The most distinctive residue of this site is Phe12 of the target, an aromatic side chain carried on a loop, where a binder can cover it. Around it lie the target's Ala13, Pro16, Val17 and Leu18, with Tyr19 on the neighboring strand. Alongside runs a strongly basic helical stretch: Arg29, Lys32, His33 and Lys36, ending at Leu37, with Lys70 on another helix. The site therefore offers a binder two kinds of chemistry, a greasy patch and a positively charged one. The target is a bacterial endonuclease, possibly a single domain of it.

Target sequence: MSNQYFVYIMTFAGNPVLYTGVTNNLKHRAVKHREKLADGFTKKSNMTKLVYFETCEDVNEAISKEKQIKEDSRQKKLGLIQPMNPEWIDLYENL

The binder is a small protein that meets this site with its first and third helices. In the starting design, helix 1 places Asp5, Glu7, Asp11 and Asp14 against the basic residues, while Met15, Phe19, Gln22 and Val23 cover the loop. Helix 3 adds Gln79 and Ile83 at the target's Phe12, Ala82 at Asn46, and Ala86 and Leu90 at Lys36.

Starting design: DDDDDIELLRDLADMAQEFIKQVFGIPVEVRLNPDGDIEFRLDDQEEFITFSKGSDFKPDILKILEDAGPDFPSETFKQFEAILKAIDDLMKQ

Every structure and every binding outcome described here is computed; none has been measured. Each mutant is compared with the parent, the best design so far, which at first is the starting design.

The binder is changed by Leu8Ser + Gln22Trp. In the parent, Leu8 lies against the target's Lys36, and Gln22 covers Val17 and hydrogen-bonds to the backbone of Leu18. What follows for binding is a predicted impairment, and the parent stays. Ser8 gains a hydrogen bond to the target's Arg29 and still touches Lys36, but Trp22 finds no lasting partner. The likely cost is the lost contact at position 22, though the shorter, polar Ser8 may share the blame.

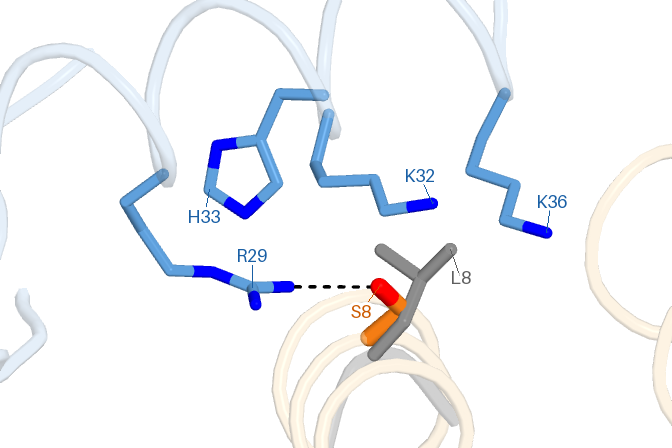
Close-up of Leu8Ser, old side chain gray and new one orange, with the target's Arg29, Lys32, His33 and Lys36 in blue. In every panel, a dashed line is a polar contact in that particular model; a bond that most other predictions lack is treated as absent in the text.

The next mutant carries Gln79Glu alone. Gln79 sits on helix 3, resting on the target's Phe12 and hydrogen-bonding to the backbone of Ala13 and Ser45. Logged against the parent, the mutant is predicted worse, and it is dropped. Glu79 keeps Phe12 and reaches Met47, but the hydrogen bonds to the target's backbone are gone. A negative charge probably replaces the neutral amide poorly here.

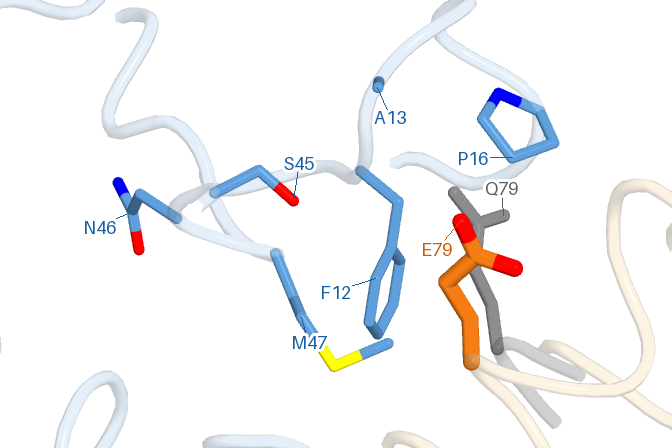
Close-up of Gln79Glu with the target's Phe12, Ala13, Pro16, Ser45, Asn46 and Met47.

Val23Leu + Ala82Arg is built from the same parent. Val23, at the end of helix 1, covers the target's Pro16; Ala82, on helix 3, sits against Asn46. Toward the target, the mutant is predicted to be neither stronger nor weaker, so the parent stays. Leu23 extends its contact to Val17, and Arg82 lies on Met47, while the unchanged Gln22 loses its contacts with Val17 and Leu18. Gains and losses may simply offset each other.

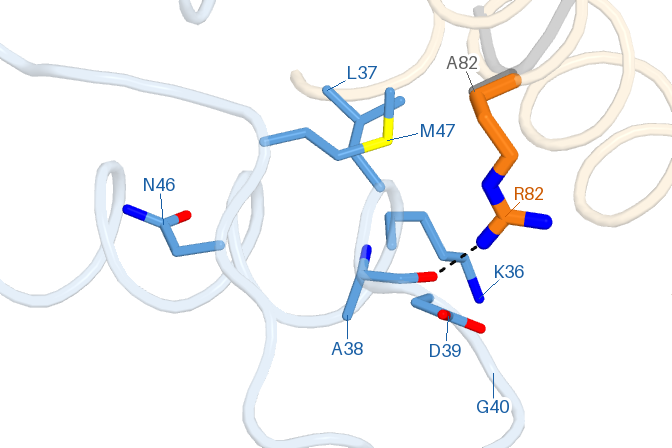
Close-up of Ala82Arg with the target's Lys36, Leu37, Ala38, Asp39, Gly40, Asn46 and Met47.

Glu7Gln + Ser74Pro + Ile83Val touches both binding helices. Glu7 forms a salt bridge with the target's Arg29, Ser74 has no lasting contact, and Ile83 covers Phe12. Probably, these mutations leave the binder holding the target more tightly, by prediction, and all of them are carried forward into a new parent. Gln7 still lies on Arg29 without the salt bridge, Val83 stays on Phe12, and the binder's Asp4 gains a hydrogen bond to the target's His28. The contacts don't show which mutation helps.

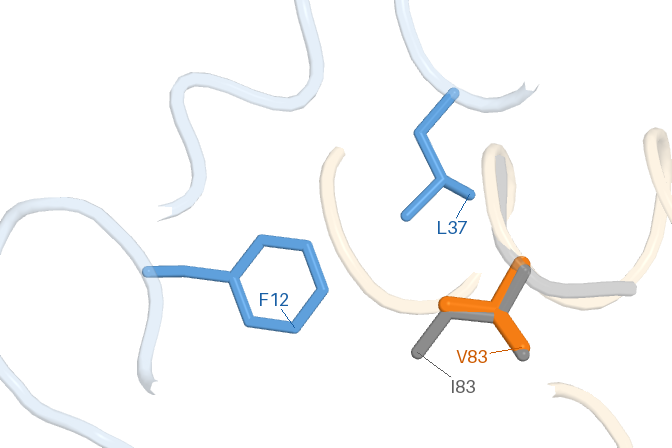
Close-up of Ile83Val with the target's Phe12 and Leu37.

The binder is changed by Leu12Phe + Asp43Lys. Leu12, in the middle of helix 1's contact face, touches the target's Leu37; Asp43 is in a loop, away from any steady contact. What follows for binding is a predicted enhancement, and both mutations are kept. The binder's new Phe12 spreads over the target's His33, Lys36 and Leu37, while Lys43 touches nothing lasting. The larger hydrophobic side chain may contribute, but the mutations come together and the gain can't be divided between them.

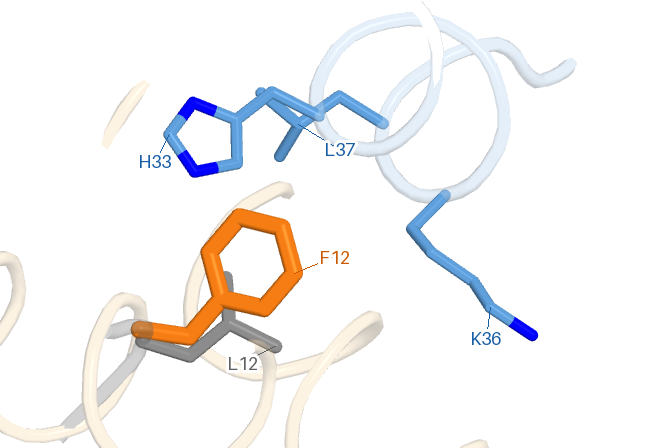
Close-up of Leu12Phe with the target's His33, Lys36 and Leu37.

Lys85Arg swaps one basic side chain for another on helix 3, where Lys85 makes a salt bridge with the target's Asp39. Logged against the parent, the mutant is predicted equivalent, and it isn't carried forward. Arg85 stays against Asp39 and hydrogen-bonds to the backbone of the target's Leu37. Both side chains bring the same positive charge to an acidic residue, which probably explains the even result.

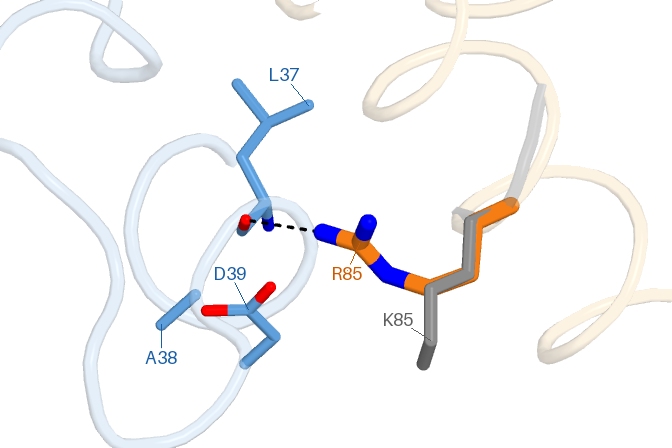
Close-up of Lys85Arg with the target's Leu37, Ala38 and Asp39.

Glu18Phe + Phe19Asp + Gln22Leu rewrites the end of helix 1 that faces the loop. In the parent, Glu18 only grazes the target's Val17, Phe19 covers Phe12 and Val17, and Gln22 covers Val17 and hydrogen-bonds to the backbone of Leu18. Toward the target, the mutant is the far weaker binder by prediction, and the parent stands. The model doesn't settle on a reliable placement, so new contacts can't be read. Putting a charged Asp19 where Phe19 met greasy residues is a likely problem, but nothing here isolates it.

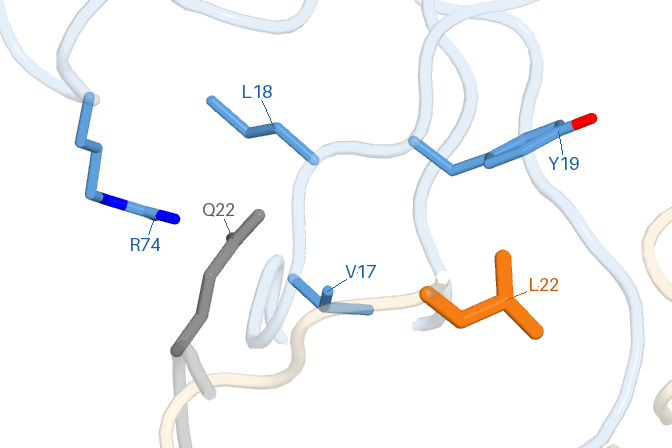
Close-up of Gln22Leu, the mutant laid onto the parent's pose, with the target's Val17, Leu18, Tyr19 and Arg74.

Ala82Ile enlarges a small side chain on helix 3 that rests against the target's Asn46. Probably, it leaves the binder holding the target just as tightly, as far as computation can tell, and the parent is unchanged. Ile82 reaches Leu37 and Phe41 as well as Asn46, but the neighboring Ala86 loses its contact with Lys36. The added hydrophobic contact may be paid for by that loss.

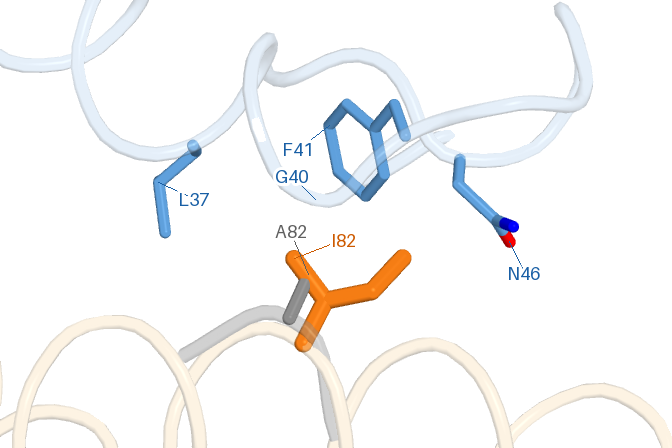
Close-up of Ala82Ile with the target's Leu37, Gly40, Phe41 and Asn46.

The binder is changed by Ala82Val + Ala86Leu + Leu90Val, all along helix 3. Ala82 touches the target's Asn46, while Ala86 and Leu90 both lie on Lys36. What follows for binding is a large predicted impairment, and none of the mutations is kept. Val82 and Val90 make only glancing contact, with Leu37 and Lys36 respectively; Leu86 covers both those target residues. Meanwhile the binder's Phe12 loses His33, Lys36 and Leu37. The bulkier Leu86 may crowd Phe12 out, though the mutant can't prove it.

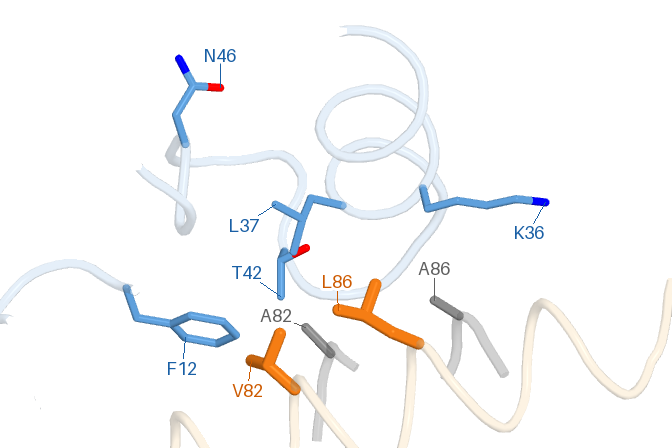
Close-up of Ala86Leu and Ala82Val with the target's Phe12, Lys36, Leu37, Thr42 and Asn46.

Asp4Asn + Gln79Val + Val83Ala comes next. Asp4 hydrogen-bonds to the target's His28, Gln79 covers Phe12 and hydrogen-bonds to the backbone of Ala13 and Ser45, and Val83 also covers Phe12. Logged against the parent, the mutant is predicted far worse, and it is set aside. Asn4 has no steady partner, Val79 covers Phe12 and Phe41 without the hydrogen bonds, and Ala83 merely grazes Leu37. Lost polar contacts and a smaller side chain near Phe12 both fit the decline; their shares are unknown.

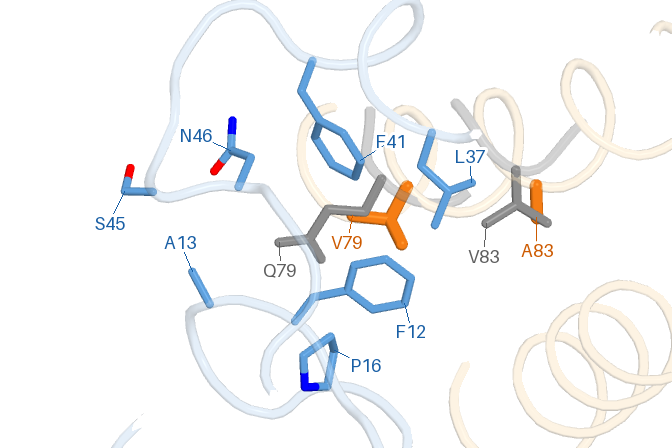
Close-up of Gln79Val and Val83Ala with the target's Phe12, Ala13, Pro16, Leu37, Phe41, Ser45 and Asn46.

Met15Ile is a single mutation in the center of helix 1, where Met15 lies against the target's Tyr19 and His33. Toward the target, the mutant is the stronger binder by prediction, and Ile15 enters the new parent. Ile15 keeps Tyr19 and exchanges His33 for Phe12. Its compact hydrophobic shape probably suits these aromatic neighbors. The binder's Asp89 now comes near the target's Asp39, an unfavorable pairing of like charges that doesn't cancel the predicted gain.

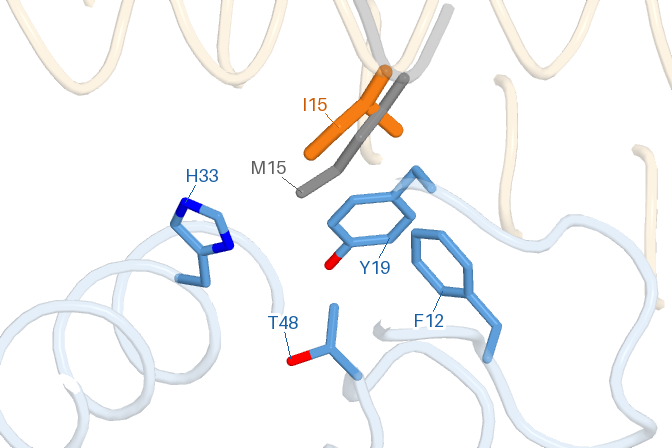
Close-up of Met15Ile with the target's Phe12, Tyr19, His33 and Thr48.

Leu8Ile + Phe12Leu + Lys78Asn is tried on this parent. Leu8 lies on the target's Lys32, the binder's Phe12 covers His33, Lys36 and Leu37, and Lys78 has no lasting contact. Probably, the mutations leave the binder holding the target about as tightly, in the computed ranking, and the parent stays. Ile8 touches Lys32 and Lys36, Leu12 keeps only Leu37, and Asn78 grazes Asn46. A hydrophobic Leu12 may be enough here, unless another mutation is compensating for it.

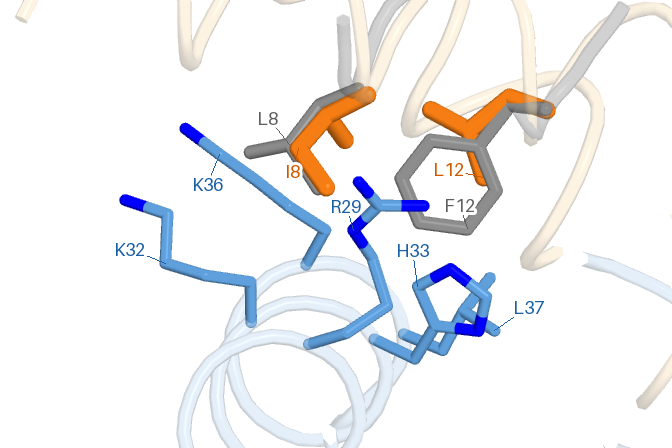
Close-up of Leu8Ile and Phe12Leu with the target's Arg29, Lys32, His33, Lys36 and Leu37.

The binder is changed by Asp4Tyr + Asp14Ile + Glu18Tyr. Asp4 hydrogen-bonds to the target's His28, Asp14 forms a salt bridge with Lys70, and Glu18 grazes Val17. What follows for binding is a large predicted impairment, and the parent remains. No dependable placement emerges, so there are no new contacts to interpret. All these mutations remove negative charge from a helix facing a basic surface, which plausibly weakens the attraction.

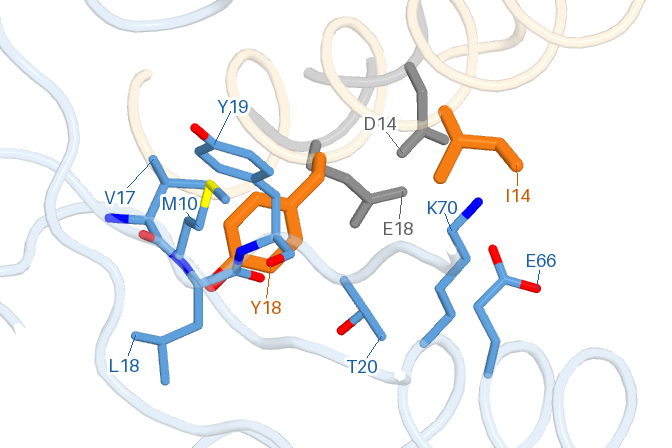
Close-up of Asp14Ile and Glu18Tyr, the mutant laid onto the parent's pose, with the target's Met10, Val17, Leu18, Tyr19, Thr20, Glu66 and Lys70.

Ala82Val now appears on its own. In this parent, Ala82 just grazes the target's Leu37. Logged against the parent, the mutant is predicted equivalent, and Ala82 is retained. Val82 rests on Leu37, Gly40 and Phe41, yet the extra hydrophobic contact earns no predicted gain. Since this mutation is neutral alone, the earlier failure of Ala82Val + Ala86Leu + Leu90Val probably lies more with the other positions, although the parent has changed since.

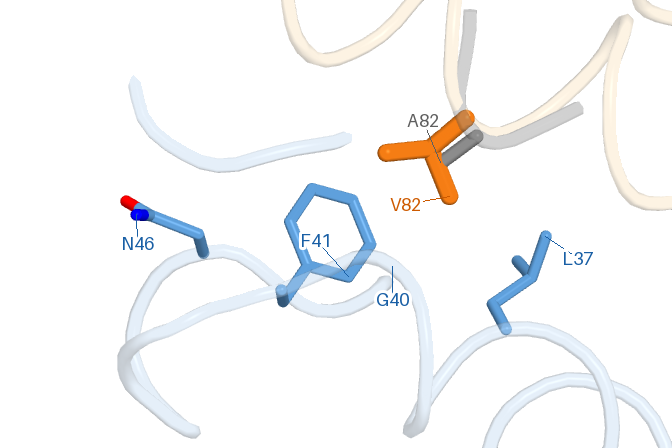
Close-up of Ala82Val with the target's Leu37, Gly40, Phe41 and Asn46.

Phe12Gln tests the binder's Phe12 alone, where it covers the target's His33, Lys36 and Leu37. Toward the target, the mutant is the far weaker binder by prediction, and Phe12 stays. Gln12 has only passing contact with His33 and Leu37, and the binder's Gln7 lets go of Arg29. A polar side chain probably can't replace the hydrophobic cover this position provides.

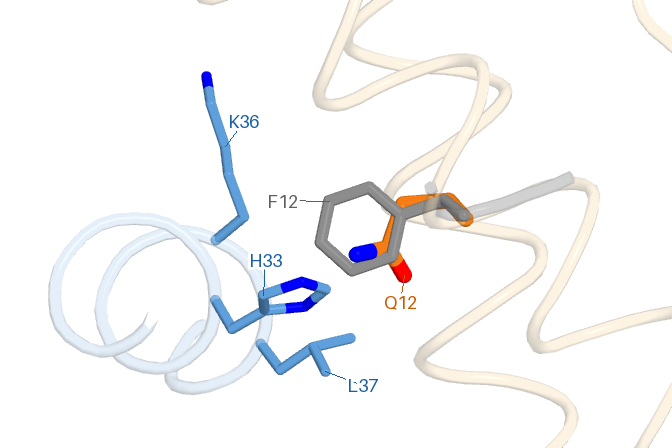
Close-up of Phe12Gln with the target's His33, Lys36 and Leu37.

Asp4Trp + Leu8Thr + Lys78Leu alters the start of helix 1 and one position on helix 3. Asp4 hydrogen-bonds to the target's His28, Leu8 lies on Lys32, and Lys78 has no lasting contact. Probably, the mutations leave the binder holding the target less tightly, by prediction, and they are discarded. Trp4 covers His28 and Arg29, Thr8 touches Lys32 and hydrogen-bonds to Arg29, Leu78 grazes Asn46, and Asp5 gains a salt bridge with Lys32. Gln7 loses Arg29. Despite the new contacts, losing the charge of Asp4 or the greasy Leu8 may cost more.

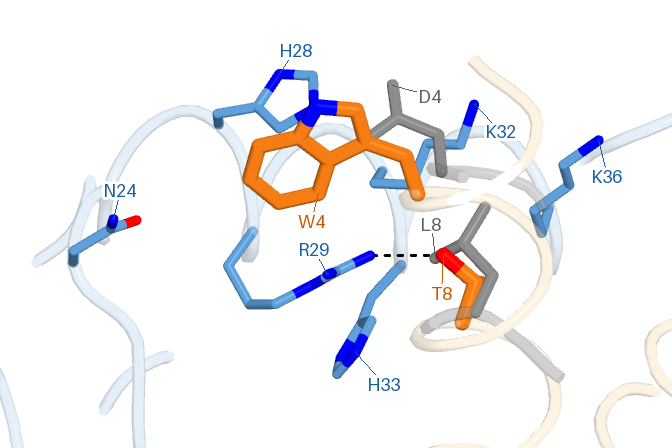
Close-up of Leu8Thr and Asp4Trp with the target's Asn24, His28, Arg29, Lys32, His33 and Lys36.

The binder is changed by Glu18Arg + Gln22Ser. Glu18 grazes the target's Val17; Gln22 covers Val17 and hydrogen-bonds to the backbone of Leu18. What follows for binding is a large predicted impairment, and the parent is kept. Again the model gives no trustworthy placement. Arg18 puts positive charge on a binder facing a largely basic site, and Ser22 is much shorter than Gln22; either could contribute.

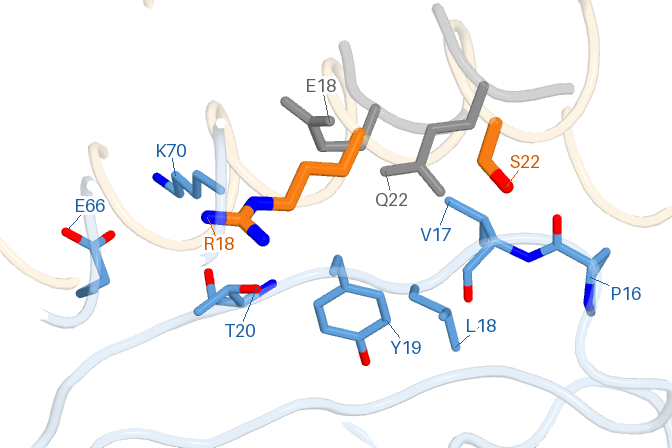
Close-up of Gln22Ser and Glu18Arg, the mutant laid onto the parent's pose, with the target's Pro16, Val17, Leu18, Tyr19, Thr20, Glu66 and Lys70.

Leu8Ile + Lys58Glu pairs a contact residue with a distant one: Leu8 lies on the target's Lys32, while Lys58, on helix 2, has no steady contact. Logged against the parent, the mutant is predicted equivalent, and it isn't adopted. Ile8 stays on Lys32, Glu58 remains without a partner, and Gln7 loses Arg29. Ile and Leu are similar in size and greasiness, which fits the flat result.

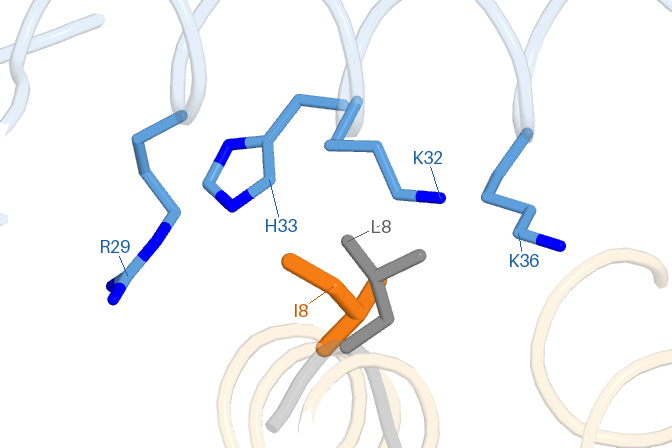
Close-up of Leu8Ile with the target's Arg29, Lys32, His33 and Lys36.

Leu8Ile + Gly25Arg returns to position 8 with a different companion. Leu8 again covers the target's Lys32, and Gly25, in the loop after helix 1, has no steady contact. Toward the target, the mutant is the stronger binder by prediction, and both mutations are carried forward. Ile8 still lies on Lys32, and Arg25 touches nothing lasting. The contacts don't explain the gain. Leu8Ile brought no advantage in its earlier combinations, which hints at a role for Arg25, but Gly25Arg is never tested alone.

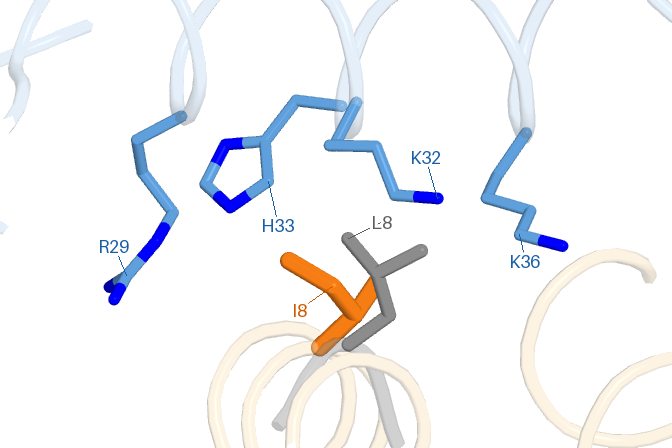
Close-up of Leu8Ile, here from the mutant that also carries Gly25Arg, with the target's Arg29, Lys32, His33 and Lys36.

This last mutant is the overall best, predicted to bind far better than the starting design. It combines Glu7Gln, Leu8Ile, Leu12Phe, Met15Ile, Gly25Arg, Asp43Lys, Ser74Pro and Ile83Val.

Final design: DDDDDIQILRDFADIAQEFIKQVFRIPVEVRLNPDGDIEFRLKDQEEFITFSKGSDFKPDILKILEDAGPDFPPETFKQFEAVLKAIDDLMKQ

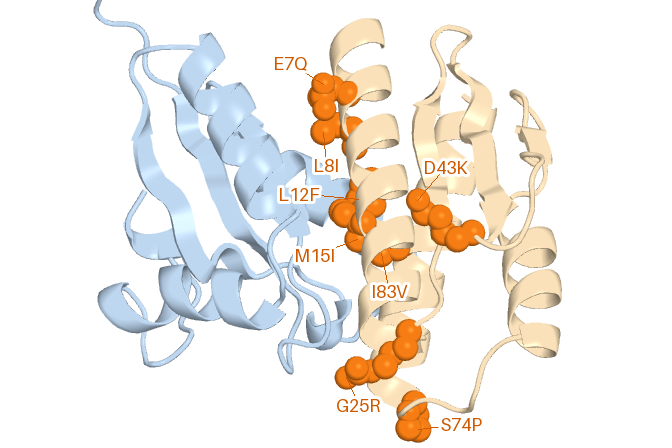
The whole final complex, target pale blue and binder pale orange, with the side chains that differ from the starting design as orange spheres.

What this target wants, as far as the predictions go, is a greasy center framed by well-placed polar and acidic groups. The clearest evidence comes from mutations tested alone. Position 12 of the binder needs a hydrophobic side chain over the target's His33, Lys36 and Leu37: Phe serves well, Leu may be tolerated, and Gln is strongly disfavored. Position 15 favors Ile over Met, against the target's Phe12 and Tyr19. Position 79 favors Gln, whose neutral amide hydrogen-bonds to the target's loop backbone; Glu is worse, and Val appears only in a failed combination.

Other lessons are softer. Position 8 accepts Leu or Ile against the target's Lys32, while Ser and Thr occur only in weaker mutants with other changes. Asp4 and Asp14 suit His28 and Lys70, and every mutant that replaces either is predicted worse, but always in company. Asp11, which pairs with Arg29 and His33, is never varied. Phe19 and Gln22 look worth keeping at the loop, again without a test that isolates them. Position 83 works with Val on the target's Phe12, and position 85 takes either Lys or Arg beside Asp39.

Position 82 is permissive, so filling it brings contact without predicted benefit. More contact isn't a goal in itself. The predictions favor avoiding polar residues at position 12, a negative charge at position 79, and wholesale changes at positions 18, 19 and 22 or along positions 82, 86 and 90. The closeness of the binder's Asp89 to the target's Asp39 remains an untested place to look next, as does Arg25 on its own.